The surface this nanobody covers combines a small nonpolar patch, formed where a helix meets a loop and a strand, with neighboring loops and strands rich in charged and polar side chains. It belongs to a DUF1893 domain-containing protein from Chloroflexota.

Target sequence: MYTDMFSAFLASDDTLRIYQDETLIFSSQKDQLLPLLEYITDYGSEQQPVTLFDKIMGNAAALLAIKATCREVYSPLGSELAIKTLEKFGIEYHLTEIVPYIQRPDGKGMCPMEKLSIGKEPEEFYQEIKTRIEANKK

Starting nanobody: EVQLVESGGGLVQPGGSLTLSCAASGFTFSILLSAWYRQAPGKKRELVAFIFINGSTYYMDSVKGRFTISRDNAKNSVYLQMNSLRAEDTAVYYCAALTRGSRRASWGQGTLVTVSS

Co-folded model of the target and the binder:
């Protein structure tokens, strides 16, 4: 059941999908952390536990998944940093490839969001990311 | 960035075979997953098969047992062996790759496969 849903996700152009049981309740093709932020903002953290599919599960995405009341995550790529966070909060995870940390797209060092996420709690990180997005609009 | 170029498409009779190739160039070291998609006229693009860097594969139900995806790391190439072709396999076939650095796939230009008498 979830294996079929994960294959469908990988086949799609969606960067994020969120299911409640077997029902797709949110999807997006937007890049980076924007889909997770949009979901948390529009749907809140009070919804029933959800299953989250993301094309990259770094620590930043893990913190936001916890904020989104996620019970399990699926991704083709995850980081050891994300795993520590997911395990700390009891989130079940299914990651195809695991790397020490998420790299920048050019391969030159740690992704800035991965670095920013280290040592943060979910609400703390969510608020910080919201603040950074507002500052970039200026 | 990863660039993908497909080849091997053409006209084939029902029951025939074709091998599609996808040559990758650029930052190929970052490829996590390679896939073949197809799009028939008037239909949505659909996944045919994918292969993870760790060797794991997936096939859509209608092609299982007929199609085989494989990878040659020395040539930075991914192949789709298509056997027992049917009219409904007619489509433009696209190679795609998902990299470690992006949530969005890189796409080739496509190669046309026509299965017709």
């Amino acid at each position: 059941m979830y294996t079929d849903m994960f294959s469908a996700f990988l086949a799609s152009d969606d960067t994020l999908r969120i299911y409640q049981d077997e029902t797709l309740i949110f999807s997006s093709q937007k890049d980076q952390l924007l889909p997770l932020l949009e979901y948390i903002t529009d749907y809140g953290s009070e919804q029933q536990p959800v299953t989250l599919f993301d094309k990259i599960m770094g620590n930043a995405a893990a913190l936001l998944a916890i904020k989104a009341t996620c019970r399990e995550v699926y991704s083709p790529l995850g980081s050891e940093l994300a795993i520590k966070t997911l395990e700390k909060f009891g989130i079940e995870y299914h990651l195809t490839e695991i790397v020490p940390y998420i790299q920048r797209p050019d391969g030159k060092g740690m992704c800035p969001m991965e670095k920013l996420s280290i040592g943060k709690e979910p609400e703390e990180f969510y608020q910080e990311i919201k603040t950074r997005i507002e500052a970039n609009k200026k | 960035e990863v660039q993908l170029v497909e080849s091997g498409g053409g006209l084939v009779q029902p029951g025939g075979s074709l091998t599609l190739s996808c040559a990758a160039s650029g930052f190929t070291f970052s490829i996590l997953l390679s896939a073949w998609y197809r799009q028939a006229p008037g239909k949505k693009r659909e996944l045919v098969a994918f292969i993870f860097i760790n060797g794991s594969t997936y096939y859509m139900d209608s092609v299982k047992g007929r199609f085989t995806i494989s990878r040659d790391n020395a040539k930075n190439s991914v192949y789709l062996q298509m056997n027992s072709l049917r009219a409904e396999d007619t489509a433009v076939y696209y190679c795609a790759a998902l990299t470690r650095g992006s949530r969005r796939a890189s796409w080739g230009q496509g190669t046309l496969v026509t299965v017709s008498s």

Nothing here has been tested at the bench: the structures and all effects on binding are a model's predictions. Each trial makes one or more swaps in the parent, the best design so far. Residues are numbered sequentially along each chain, not by an antibody scheme.

## Trial 1: F52N

F52, in the binder's CDR2 loop, rests against target L10, P76 and T96. With asparagine there, predicted binding is far weaker. The model can no longer place the binder reliably, which suggests that this largely nonpolar patch needs more cover than a small amide gives.

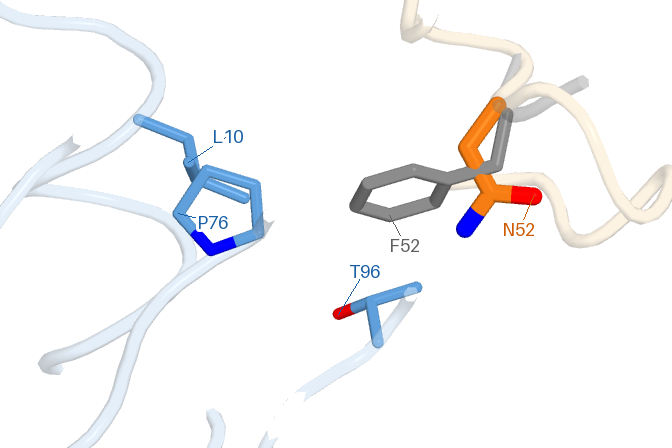
F52N laid onto the parent's pose, with the old side chain gray, the new one orange, and target L10, P76 and T96 blue. Each close-up shows one of several predicted models, with close polar atoms joined by dashes; a bond that most other predictions lack is treated as absent in the text.

## Trial 2: I53S

Next door, binder I53 only grazes target E97. Computed binding goes up with serine, and I53S is carried forward. S53 hydrogen-bonds to E97, although binder L98 eases away from target P76. A hydroxyl is probably a better neighbor for a carboxylate than a hydrocarbon is.

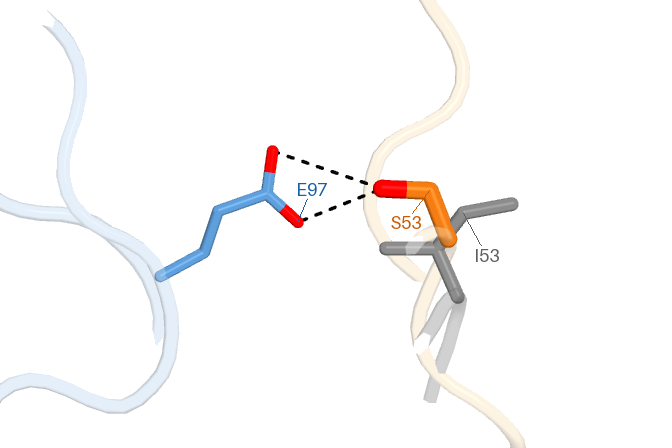
I53S beside target E97.

## Trial 3: R100E

R100, in the binder's CDR3, lies against target L77 and forms a salt bridge with E97. The predicted effect of glutamate is negative. The L77 contact survives, but an acid now sits near E97, presumably turning attraction into repulsion.

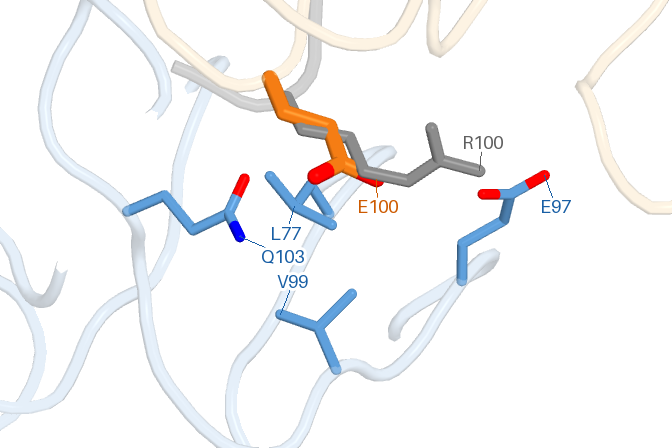
R100E with target L77, E97, V99 and Q103.

## Trial 4: R103H

Binder R103 contacts target T15, Q32, K55 and I56, hydrogen-bonds to the backbone of Q32 and I56, and forms a salt bridge with D54. The histidine variant is much less likely to bind, by the model. No dependable pose emerges. Shorter and mostly neutral, histidine probably cannot reproduce that network.

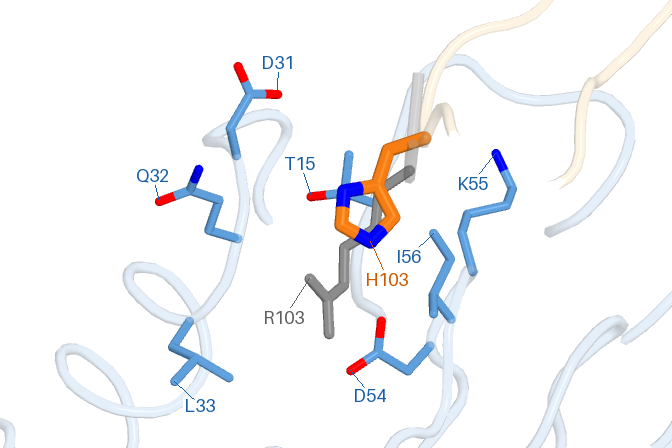
R103H among target T15, Q32, D54, K55 and I56.

## Trial 5: N54D

N54, in the binder's CDR2, brushes target T96 and E97. Aspartate sends computed binding sharply down and leaves the binder's placement uncertain. Repulsion from E97 is plausible, but such light contacts do not explain the size of the loss.

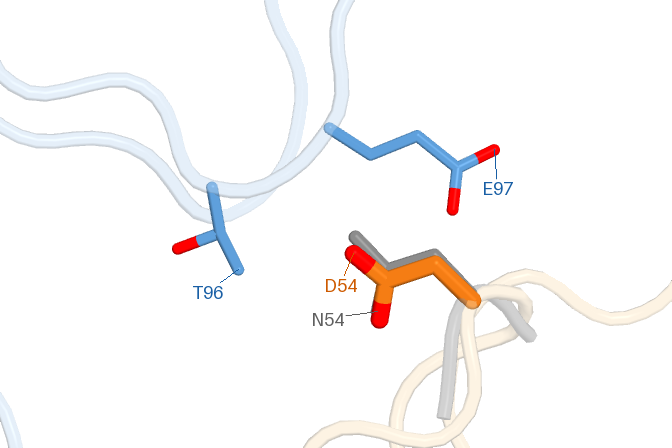
N54D laid onto the parent's pose, near target T96 and E97.

## Trial 6: R103N

This swap puts asparagine in place of binder R103, the partner of target D54 and the Q32 and I56 backbone. The variant is predicted to bind far more weakly, and its position on the target is unresolved. An amide can donate hydrogen bonds, so the missing reach and charge may be what matter.

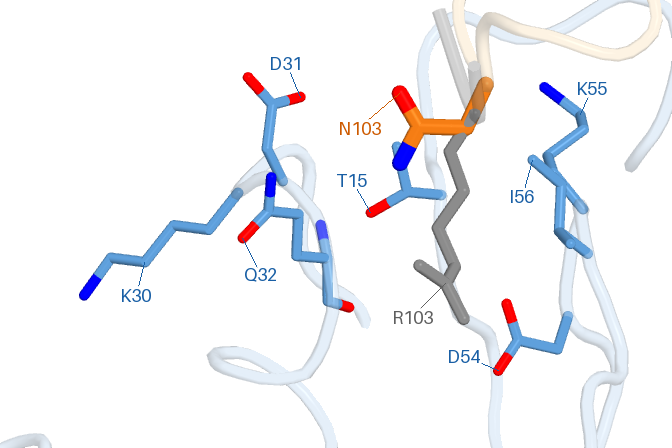
R103N with target T15, Q32, D54, K55 and I56.

## Trial 7: R103Y

Tyrosine replaces binder R103 amid target T15, Q32, D54, K55 and I56. Predicted binding is weaker. The ring keeps the packing and adds target D31, but the salt bridge and backbone hydrogen bonds vanish. Elsewhere, binder N54 gains a hydrogen bond to the target's T96 backbone, while binder R45 loses its salt bridge to target D13. Tyrosine seems to do only part of arginine's job.

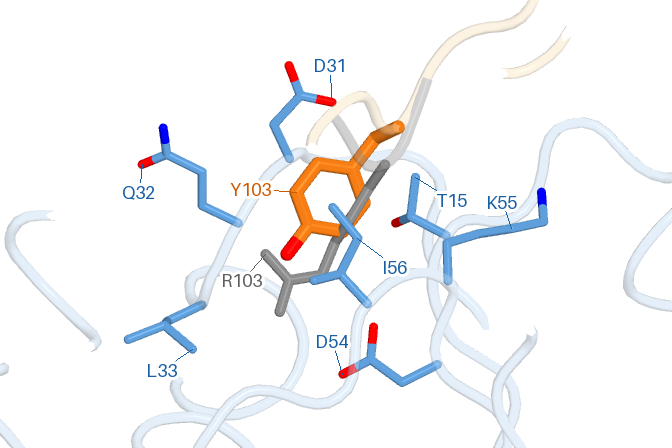
R103Y among target T15, D31, Q32, D54, K55 and I56.

## Trial 8: G101V

G101, in the binder's CDR3, makes only glancing contact with target I56, Q103, R104 and P105. With valine, the design is predicted to bind more tightly and becomes the parent. V101 settles against the target's Q103, R104 and P105, probably filling space that glycine leaves empty. It may also stiffen CDR3.

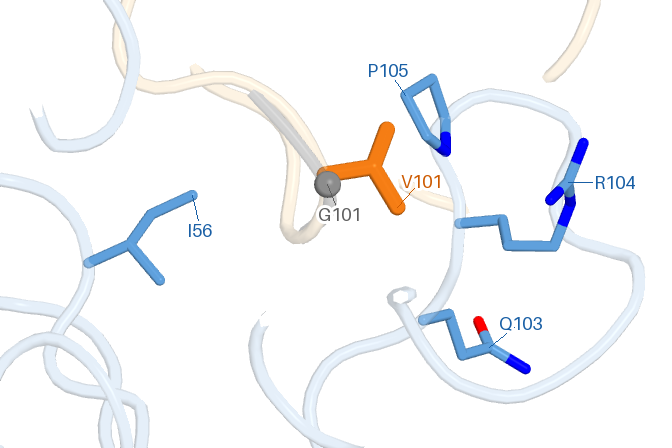
G101V beside target I56, Q103, R104 and P105.

## Trial 9: Y58N

Y58, in the binder's CDR2, leans on S7 in a target helix. Asparagine leaves computed binding about level, so the parent stays. N58 scarcely reaches S7, suggesting that the ring's contact contributes little.

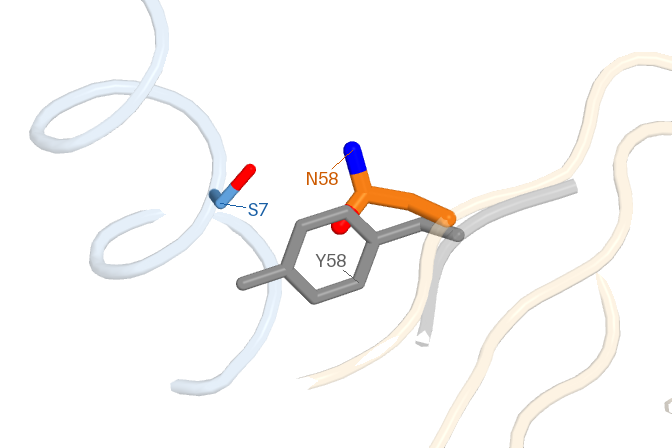
Y58N next to target S7.

## Trial 10: R103S

Serine takes the place of binder R103, which spans target T15, Q32 and the stretch from D54 to I56. The predicted effect is strongly negative. Only the T15 and K55 contacts remain, and a new salt bridge from binder R104 to target D31 apparently cannot compensate.

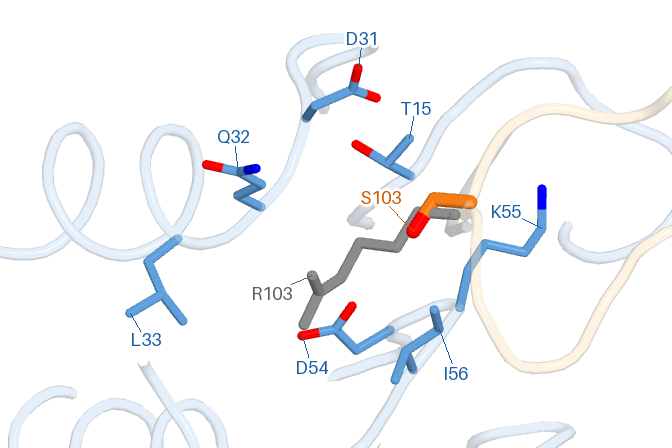
R103S with target T15, D31, Q32, D54, K55 and I56.

## Trial 11: L98I

In the parent, L98 of CDR3 lightly touches target K55 and P76. Computed binding goes down with isoleucine. I98 actually sits more closely against K55, so the contacts do not explain the result. Branching nearer the backbone might disturb the loop.

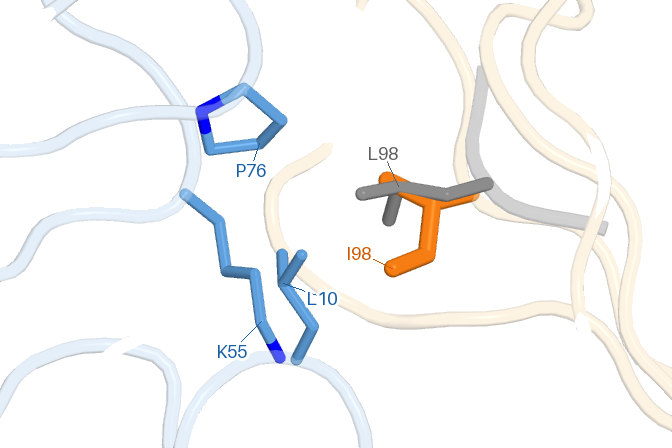
L98I near target L10, K55 and P76.

## Trial 12: F27K, S102Y and R103I

Binder F27 and S102 skim target D106 and I56 respectively, while binder R103 holds its network around target D54. Together, the swaps make predicted binding far weaker. K27 has no lasting contact, and Y102 still only skims I56. I103 touches target T15, K55 and I56 without polar bonds, and binder R104 loses its packing against target D31. Losing arginine is the likeliest cause, though this trial does not isolate it.

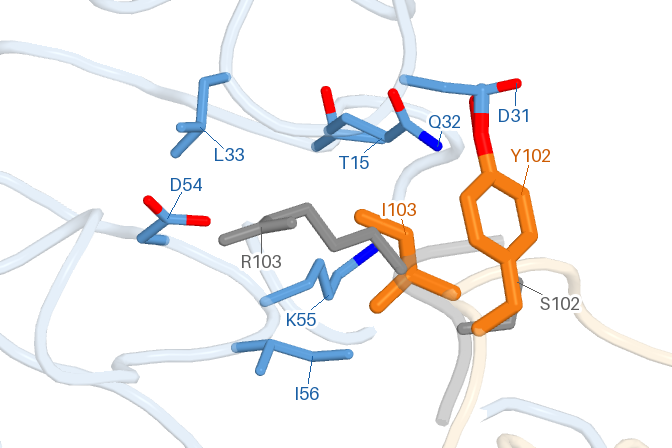
R103I and S102Y with target T15, Q32, D54, K55 and I56.

## Trial 13: N54D, L98I and R104K

Binder N54 lies at the edge of target T96 and E97, and binder L98 at the edge of K55 and P76. Binder R104 touches target D31 and hydrogen-bonds to the Q29 backbone. The combination is less likely to bind, by the model. The new aspartate has no steady partner, I98 meets K55, and K104 keeps arginine's contacts while adding target T15. N54D and L98I are each unfavorable alone, so either could be responsible.

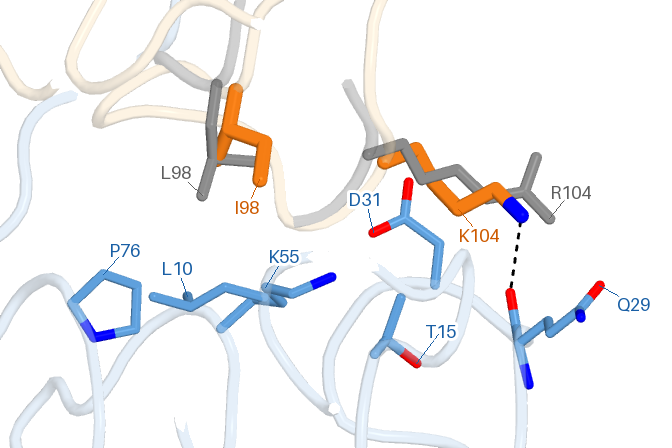
R104K and L98I with target T15, Q29, D31, K55 and P76.

## Trial 14: L33P, F50Y and R103F

Binder L33 grazes target P76, binder F50 rests on target L10, and binder R103 pairs with target D54. After these swaps, computed binding falls steeply. There is no trustworthy pose to inspect. The missing arginine could be enough, though proline may also distort CDR1.

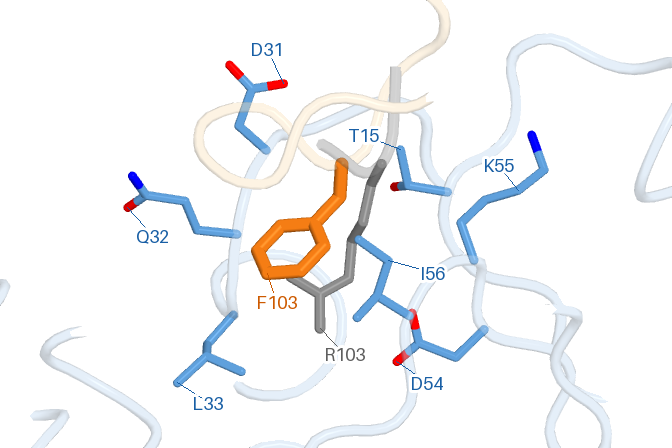
R103F among target T15, Q32, D54, K55 and I56.

## Trial 15: L32H

L32, in the binder's CDR1, nestles against target P76, L77 and E97. The predicted effect of histidine is roughly neutral, and the parent is kept. H32 retains P76 and L77 and hydrogen-bonds to E97, a gain perhaps offset by the cost of burying a polar ring.

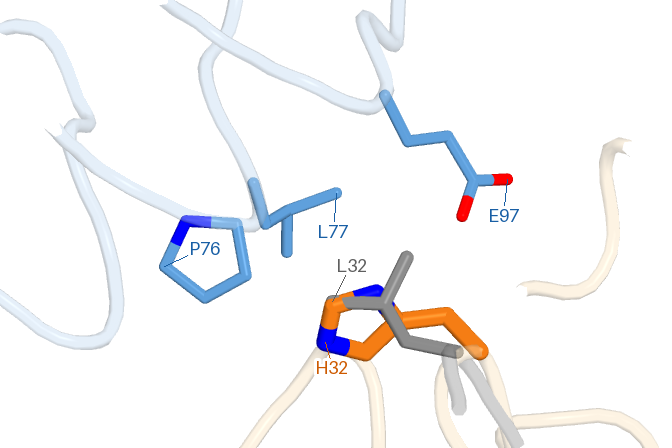
L32H beside target P76, L77 and E97.

## Trial 16: L32F

Phenylalanine replaces the same binder leucine against target P76, L77 and E97. Predicted binding is essentially unchanged, so leucine stays. F32 touches the same residues, and its extra bulk appears to add little.

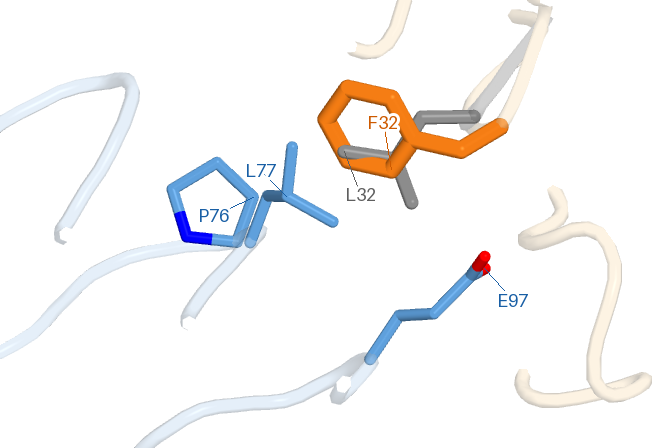
L32F beside target P76, L77 and E97.

## Trial 17: F50Y, Y58H and R104H

Binder F50 contacts target L10, binder Y58 contacts target S7, and binder R104 engages target D31 and the Q29 backbone. Predicted binding is stronger with this set, and all three swaps are carried forward. Y50 stays on L10, H58 hydrogen-bonds to S7, and H104 adds target T15 to the earlier contacts. The new bond or the added packing may help, but no swap can be credited alone.

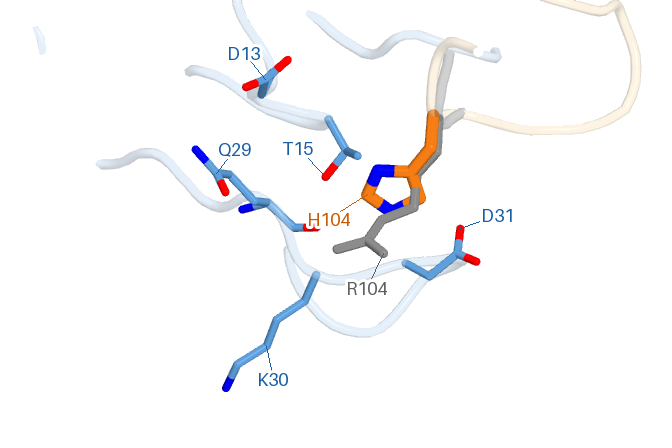
R104H with target D13, T15, Q29, K30 and D31.

## Trial 18: R103F

Phenylalanine, now as a single swap, replaces binder R103 beside target D54, Q32 and I56. The variant is predicted to bind much more weakly. F103 touches target T15, Q32 and I56 but makes no polar bonds, and binder H104 trades packing for a hydrogen bond with target D31. Bulk alone seems unable to satisfy this site.

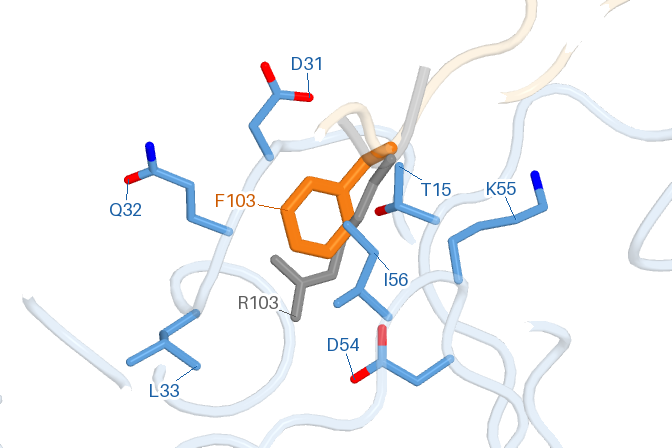
R103F with target T15, D31, Q32, D54, K55 and I56.

## The best design and what the target wants

The best of the series comes from trial 17 and carries F50Y, I53S, Y58H, G101V and R104H. Its predicted binding is far stronger than the start's, with moderate confidence in the modelled interface.

Final sequence: EVQLVESGGGLVQPGGSLTLSCAASGFTFSILLSAWYRQAPGKKRELVAYIFSNGSTHYMDSVKGRFTISRDNAKNSVYLQMNSLRAEDTAVYYCAALTRVSRHASWGQGTLVTVSS

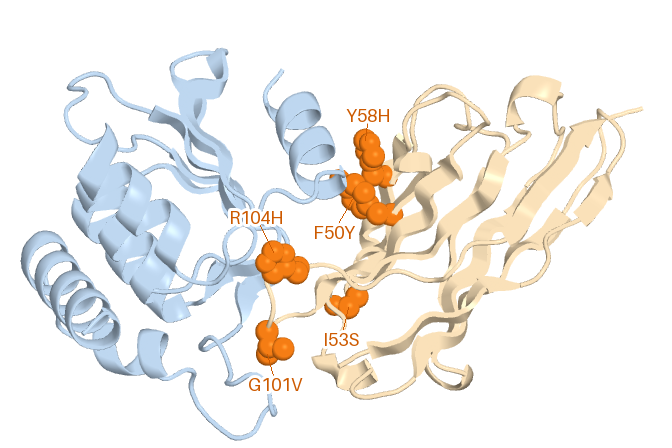
The final complex, with the target pale blue, the binder pale orange, and side chains that differ from the start as orange spheres.

Most consistently, the predictions favor arginine at binder position 103, where one side chain supplies packing, backbone hydrogen bonds and a charge to match target D54. They also favor F52 over the target's L10 and P76 patch, valine at 101 against the target's Q103 to P105 loop, and leucine over isoleucine at 98.

Around target E97, the model prefers positive charge at binder position 100 and a small hydrogen-bond donor at 53. Binder Y50, H58 and H104 are favored as a group, while positions 32 and 58 tolerate the alternatives tried. Framework residues Y37, R45 and L47 contact the target around L10, A11 and D13, but their importance is untested.

The predictions argue against acids at binder positions 54 and 100, a small polar residue at 52, and every replacement tried for R103.